Y42 stands out on the target, an IrrE N-terminal-like domain-containing protein from Ligilactobacillus salivarius. This tyrosine sits on a strand and offers both an aromatic ring for packing and a hydroxyl for hydrogen bonding. The site also includes the target's strand residues L31, Y33 and I46, with loops supplying P34, V38, P82 and Y84.

Target sequence: MTTQKTINNLYHEFNTYDVKRILKMKNIPVLYYPLGNVTLGYTATIKRIKTITVDNSLNEIQTDFILGHELSHVLNNDIGTPYYRRVGSFSAISKKEKQANNLSLGLLACRYELDKYSRDMQIKQLGLSDFLD

The binder is a helical minibinder of 88 residues that meets the site with helix 3, helix 4 and the loop between them.

Starting sequence: SGLSLDEIIAKINAEIMEEAKKPSFSLEKTKKILEKYLNPAQVDDVVEPMEIQSELVLKHDQFENEADMRNQVAHLYMAVVYIYLKKQ

Structure prediction before any mutation:
């Protein structure tokens, strides 16, 4: 399923692009803790019940980006890798991690009316250059 | 006892975070903390996913140092406690 199809399905079901509202309606709690300089977020699971933890030092758009990334793993029922701060080196990220980034950026782009902009411009305008390449 | 669910979670979390400051921090030390507040069946139900999920995080070896590693693992344990006690 394409990223745009997933975004359209989420909007159809929840009538919003706001990831915090989507997570609340899916009954997925969000916890905010000081995770340090490297780990920015992750999902914990017992059976089918999930929670997302996000670093509490992030700004609102950065927080929503991490939440949208973790939402992709929830939707795909992935055992996801924690989200690590990009340190500026070349990295090989998995197809699932790229898919999660694309969903999260796409949700933010729709929410902030940036969906017609290039990916590079979306990242710049949202202040996400330290999170995405 | 007489403690609310939120008070139990807060006490467990505070003890986990204090233990995580020490190089001796471990799942076994966390299990001993849990045993103060939870019955044996509950402890087993919490410890199993703690072990499985922390092993996945540790394999990625994405830590600044050992204190950062303990901090990440402690917060993962706290998330597992939350799910078990609040969202079962």
């Amino acid at each position: 399923m394409t990223t745009q199809k997933t975004i359209n399905n989420l909007y159809h079901e929840f009538n919003t692009y706001d990831v915090k509202r989507i997570l609340k309606m899916k009954n997925i709690p969000v916890l905010y803790y000081p995770l340090g300089n490297v780990t920015l977020g992750y999902t914990a699971t017992i059976k089918r019940i999930k929670t997302i933890t996000v670093d509490n030092s992030l700004n609102e758009i950065q927080t929503d980006f991490i939440l949208g990334h973790e939402l992709s793993h929830v939707l795909n029922n992935d055992i996801g890798t924690p989200y690590y701060r990009r340190v500026g080196s070349f990295s090989a990220i998995s197809k699932k991690e790229k898919q999660a980034n694309n969903l999260s950026l796409g949700l933010l782009a729709c929410r902030y009316e940036l969906d017609k902009y290039s990916r590079d411009m979306q990242i710049k305008q949202l202040g996400l250059s330290d999170f995405l390449d | 006892s007489g403690l609310s669910l939120d008070e139990i979670i807060a006490k467990i979390n505070a003890e986990i975070m204090e233990e995580a400051k020490k190089p001796s921090f471990s799942l076994e030390k966390t299990k001993k903390i849990l045993e103060k507040y939870l019955n044996p069946a509950q402890v087993d139900d919490v410890v199993e996913p703690m072990e499985i999920q922390s092993e996945l995080v540790l394999k990625h070896d994405q830590f600044e140092n050992e204190a950062d590693m303990r901090n990440q693992v402690a917060h993962l344990y706290m998330a597992v406690v939350y799910i078990y006690l609040k969202k079962q």

Each trial makes one replacement in the incumbent, the best binder design so far. All structures and effects on binding described here are computed predictions, not measurements.

## Trial 1: D61→M

D61, in the binder's loop, has no steady contact with the target. With methionine there, the design is a far better predicted binder and becomes the incumbent. M61 lies against target Y42 and P82. A flexible, nonpolar chain probably suits these rings better than a short, charged one that is costly to remove from water.

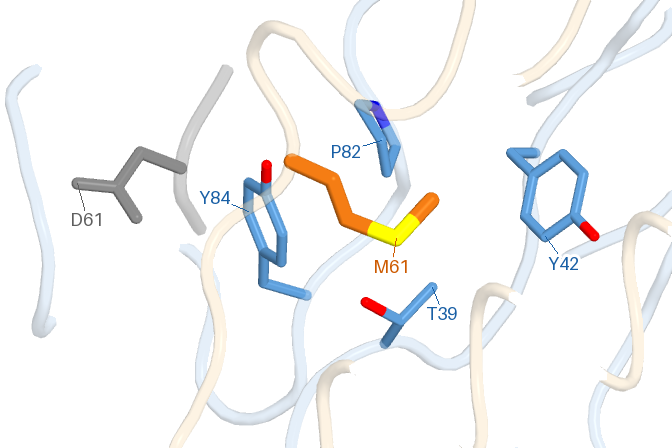
D61→M near target T39, Y42, P82 and Y84, with the old binder laid onto the new pose (old side chain gray, new one orange, target residues blue). Each close-up shows one of several predicted models, with close polar atoms joined by dashes; the text follows the consensus of the predictions, so the two can differ.

## Trial 2: H75→T

On binder helix 4, H75 rests against target Y33, P34 and L35. Threonine is predicted to bind far better and is carried forward. It keeps the Y33 and L35 contacts, gives up P34 and forms a hydrogen bond to target Y42. The smaller side chain may let the helix settle more comfortably between the tyrosines.

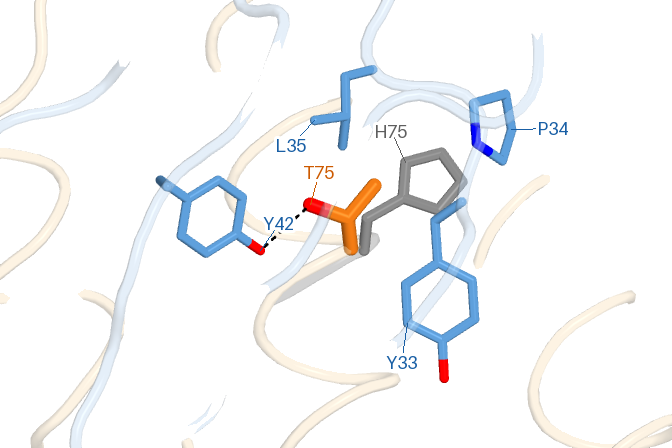
H75→T among target Y33, P34, L35 and Y42.

## Trial 3: Q53→L

Q53, on binder helix 3, hydrogen-bonds to the backbone of target T45 and touches I46. Leucine leaves predicted binding about the same, so the incumbent stays. L53 retains only the I46 contact, which suggests that the hydrogen bond is dispensable or that nonpolar packing makes up for it.

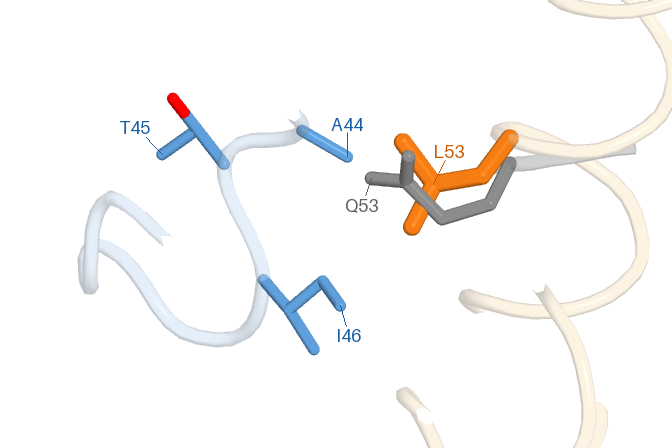
Q53→L beside target A44, T45 and I46.

## Trial 4: Q62→G

The binder's loop residue Q62 leans on target Y84 and also makes a backbone hydrogen bond to it. Glycine is expected to hurt and is not kept. The hydrogen bond survives, but the packing disappears with the side chain. Glycine may also loosen the loop.

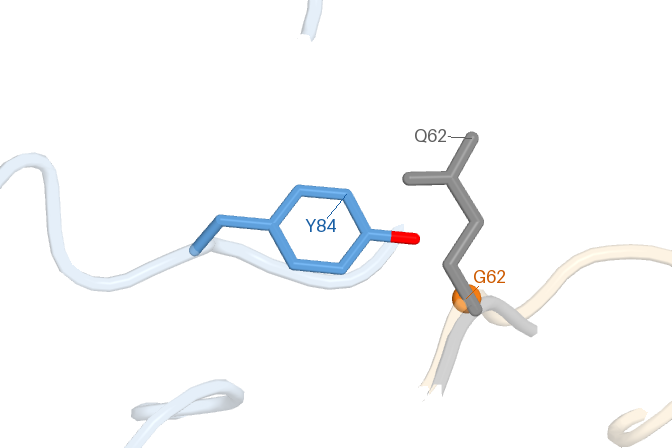
Q62→G next to target Y84.

## Trial 5: N71→M

N71, on binder helix 4, forms a hydrogen bond with the backbone of target P34. The methionine variant is far less likely to bind, by the model, and N71 stays. M71 touches P34 but cannot donate a hydrogen bond, probably leaving that backbone without a polar partner.

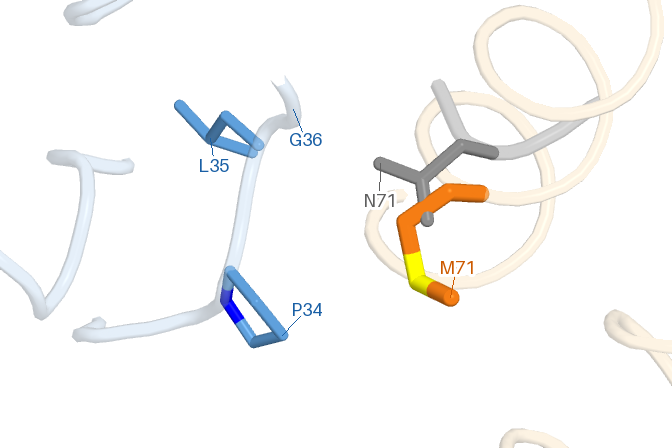
N71→M with target P34, L35 and G36.

## Trial 6: M17→Q

M17, on binder helix 1, only grazes target P34. Glutamine gives a poorer predicted binder and is set aside. Its contact with P34 is just as faint, so the direct contacts do not explain the result. Methionine may help the binder's own helices pack together.

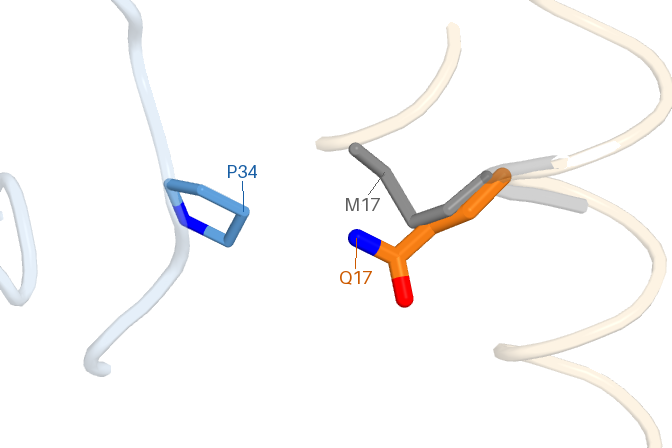
M17→Q near target P34.

## Trial 7: Q62→K

Lysine now replaces binder Q62, the loop residue that engages target Y84. The variant is predicted to bind about as well as the incumbent, which remains in place. K62 preserves both the backbone hydrogen bond and the packing, and also reaches target F90. Taken with glycine, this suggests that a long side chain against Y84 matters more than the group at its tip.

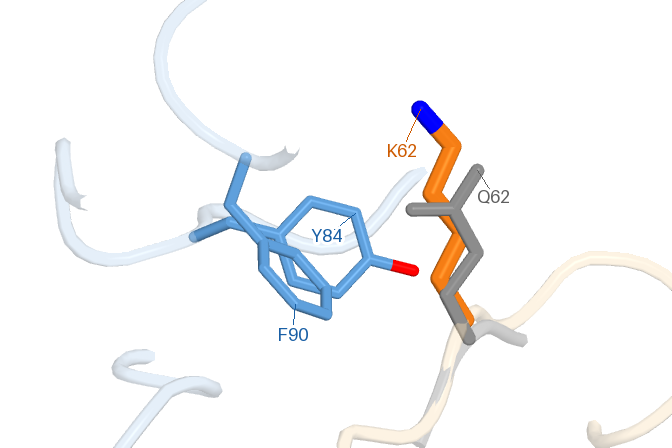
Q62→K alongside target Y84 and F90.

## Trial 8: Q53→H

Histidine takes the place of binder Q53, which contacts target I46 and the backbone of T45. This design is predicted to bind worse and is dropped. H53 keeps both interactions, although binder I83 loses touch with target I49. Since leucine is tolerated here, the rigid ring may be an awkward shape.

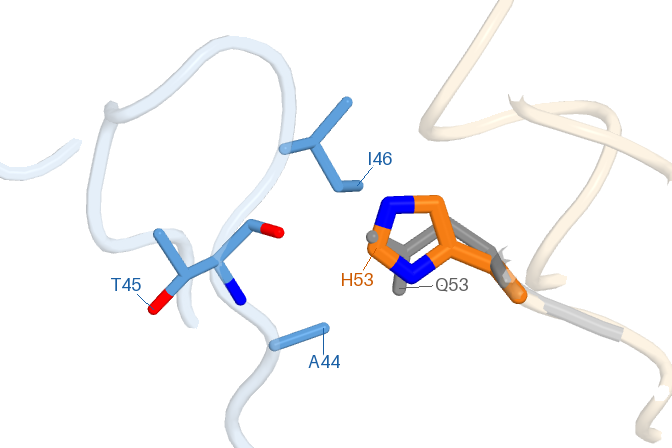
Q53→H beside target A44, T45 and I46.

## Trial 9: A79→M

A79, on binder helix 4, lies just within reach of target L31, Y33, I46 and T53. Methionine is expected to hurt greatly, so alanine stays. The model cannot place this variant on the target with confidence. A plausible reason is that the gap between helix and strands is too narrow for a long side chain.

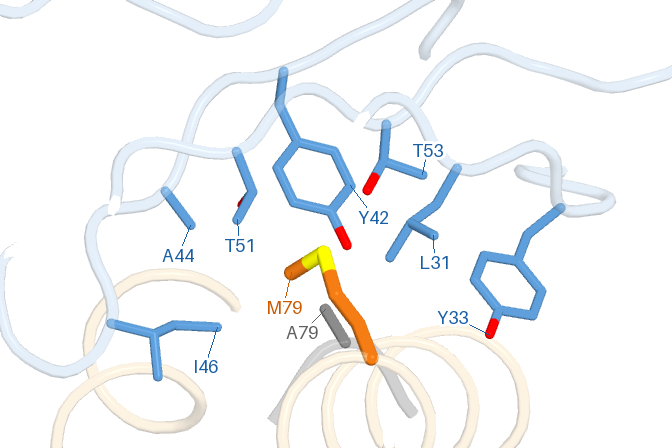
A79→M with target L31, Y33, Y42, A44, I46, T51 and T53.

## Trial 10: E64→R

E64, in the binder's loop, sits against target V38. Arginine makes a far poorer predicted binder and is not adopted. R64 still touches V38, and new contacts even appear elsewhere, so the contacts offer no explanation. The reversal of charge is one possible cause.

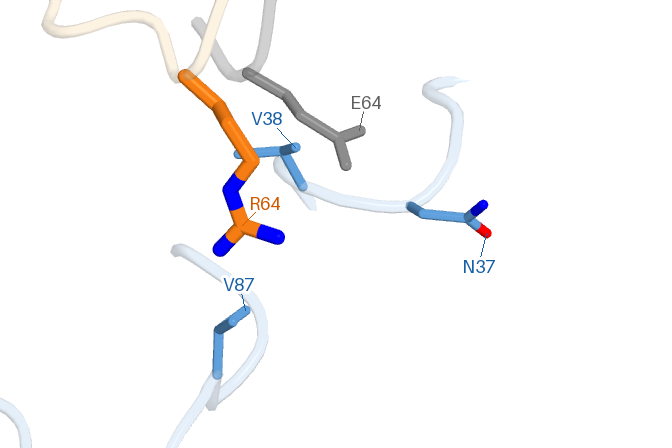
E64→R near target N37, V38 and V87.

## Trial 11: I83→L

I83, on binder helix 4, nestles among target P29, I46, K47 and I49. With leucine the design is predicted to bind far worse, and the incumbent holds. L83 keeps P29 and I46 but trades K47 and I49 for target T51. The two side chains are isomers, so this patch appears to be sensitive to where the chain branches.

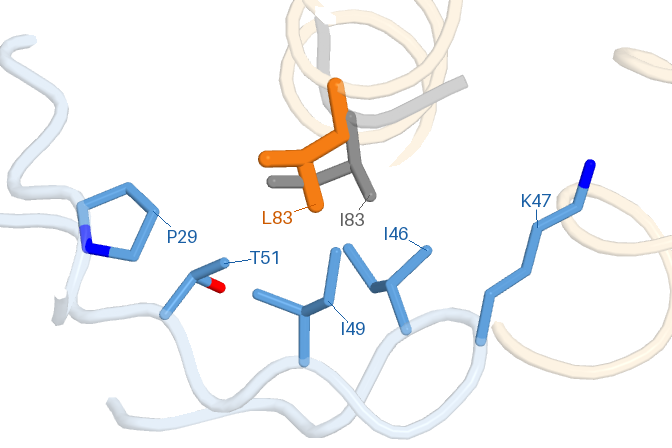
I83→L among target P29, I46, K47, I49 and T51.

## Trial 12: Y82→M

The binder's Y82, also on helix 4, covers target L31. By the model, methionine makes binding far less likely, and tyrosine is retained. M82 scarcely reaches L31, and new contacts from binder N13 and M17 to target Y33 do not compensate. A broad ring probably shields the leucine better than a thin chain can.

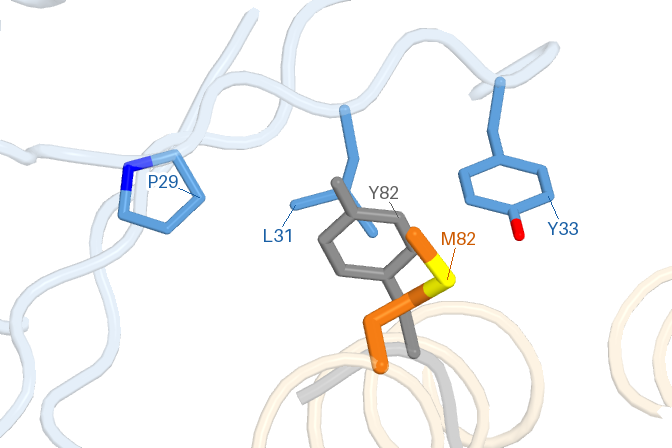
Y82→M with target P29, L31 and Y33.

## Trial 13: D68→I

D68, early in binder helix 4, only brushes target L35 and V38. Isoleucine yields a far poorer predicted binder and is discarded. No reliable bound arrangement emerges, and the faint original contacts do not say why. Aspartate often stabilizes the first turn of a helix, so its role may be structural.

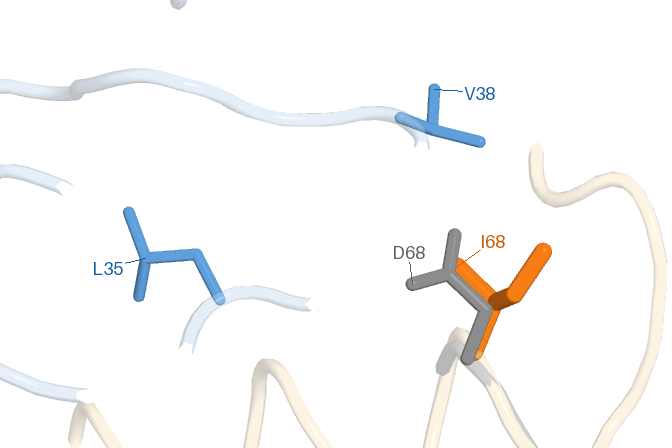
D68→I near target L35 and V38, with the variant laid onto the earlier design's pose.

## Trial 14: I83→R

Arginine replaces binder I83, which faces target P29, I46, K47 and I49. The replacement is expected to hurt severely and is not kept. The model finds no convincing way to seat the variant. A long, positive side chain likely clashes with a mostly nonpolar patch that borders a lysine and disfavors even leucine.

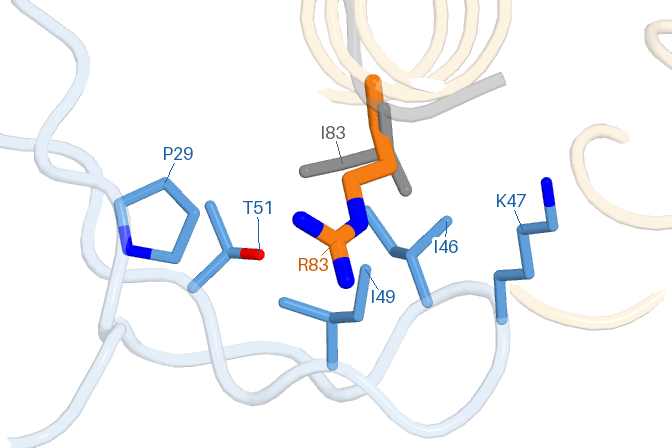
I83→R, overlaid on the earlier design's pose, with target P29, I46, K47, I49 and T51.

## Trial 15: M78→R

M78, on binder helix 4, lies against target Y33. The arginine variant is far less likely to bind, by the model, so M78 remains. Its placement is too uncertain to show new contacts. Methionine pairs well with aromatic rings, and a charge may be hard to bury at this spot.

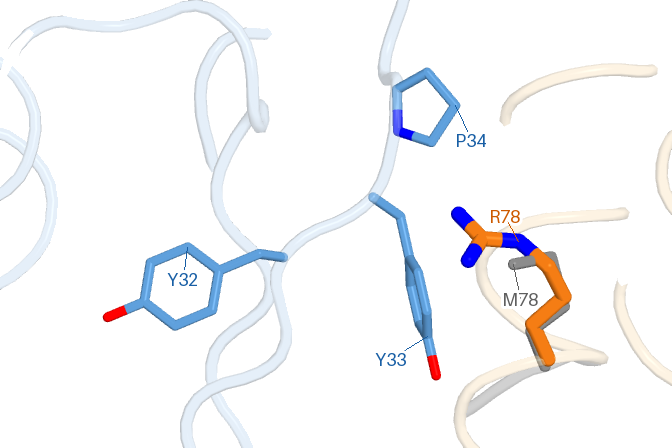
M78→R, overlaid on the earlier design's pose, with target Y32, Y33 and P34.

## Trial 16: T75→I

Binder T75 touches target Y33 and L35 and hydrogen-bonds to Y42. Isoleucine is predicted to bind worse, and threonine stays. I75 keeps the packing, but both it and the backbone of binder L76 lack the incumbent's bonds to Y42. Histidine and isoleucine are each larger than threonine, so size may matter along with the hydroxyl.

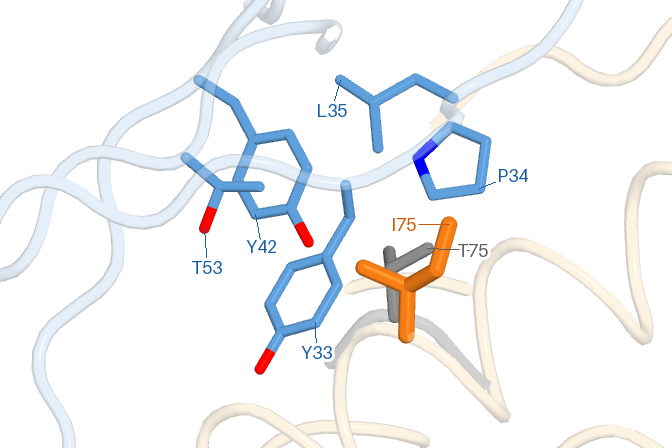
T75→I among target Y33, P34, L35, Y42 and T53.

## Trial 17: L76→A

L76, on binder helix 4, meets target Y42 through a backbone hydrogen bond. Alanine is expected to help, and this design becomes the incumbent. A76 hardly contacts Y42, and binder T75 loses its hydrogen bond to that residue. Among other shifts, binder M61 gains target T39 and binder P49 gains target K47, while binder V80 leaves target I46. Removing bulk may let the helix reseat, though the contacts give no clear explanation.

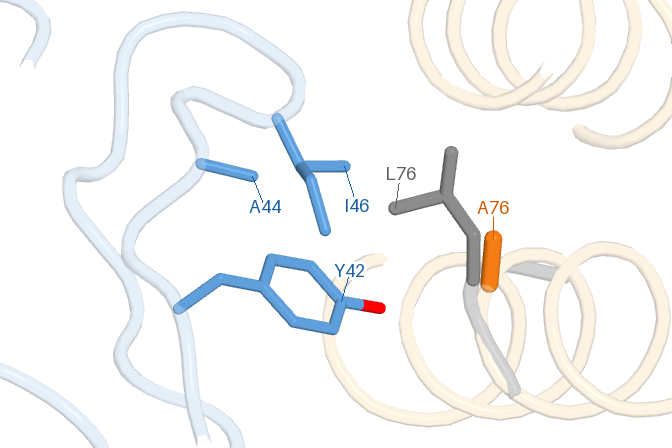
L76→A beside target Y42, A44 and I46.

## Trial 18: A79→M

Methionine again replaces binder A79, which in the new incumbent lightly touches target L31, Y33 and I46. The result is a far poorer predicted binder, and alanine is kept. This time M79 is modelled pressing against target L31, Y42, A44 and I46. Added contact need not mean a better fit: the long chain probably wedges the helix away from the strands.

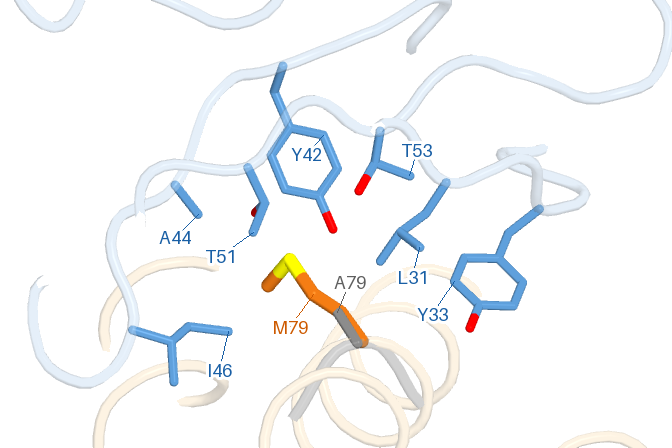
A79→M in the A76 design, with target L31, Y33, Y42, A44, I46, T51 and T53.

## What the target wants

The best design overall carries D61→M, H75→T and L76→A. It is predicted to bind far better than the start, with a confidently modelled interface.

Final sequence: SGLSLDEIIAKINAEIMEEAKKPSFSLEKTKKILEKYLNPAQVDDVVEPMEIQSELVLKHMQFENEADMRNQVATAYMAVVYIYLKKQ

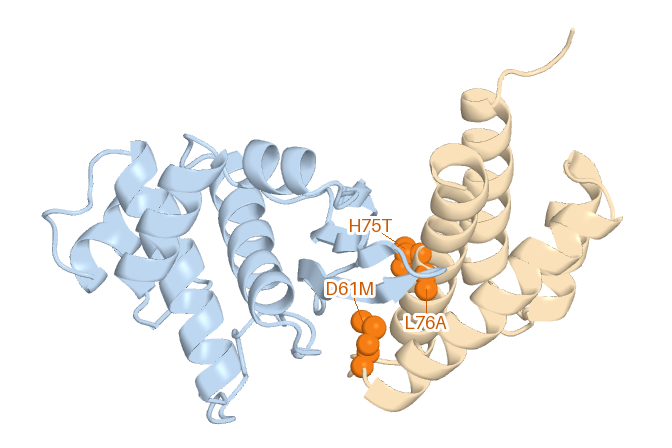
The whole final complex, with the target pale blue, the binder pale orange and the side chains that differ from the start as orange spheres.

The predictions favor a binder whose helix 4 presents closely fitted, largely nonpolar side chains: M78 on target Y33, Y82 on target L31, and I83 among target P29, I46 and I49. On the same helix they favor small residues, with threonine at 75 and alanine at 76 and 79, plus asparagine at 71 to bond with the backbone of target P34.

In the binder's loop, they favor methionine at 61 against target Y42 and P82, and a long side chain at 62 against target Y84. Binder position 53 accepts glutamine or leucine.

The model disfavors added bulk at binder positions 75 and 79, arginine at 64, 78 or 83, glycine at 62, histidine at 53, and even leucine at 83. It also prefers to keep binder M17 and D68, despite how little of the target they touch.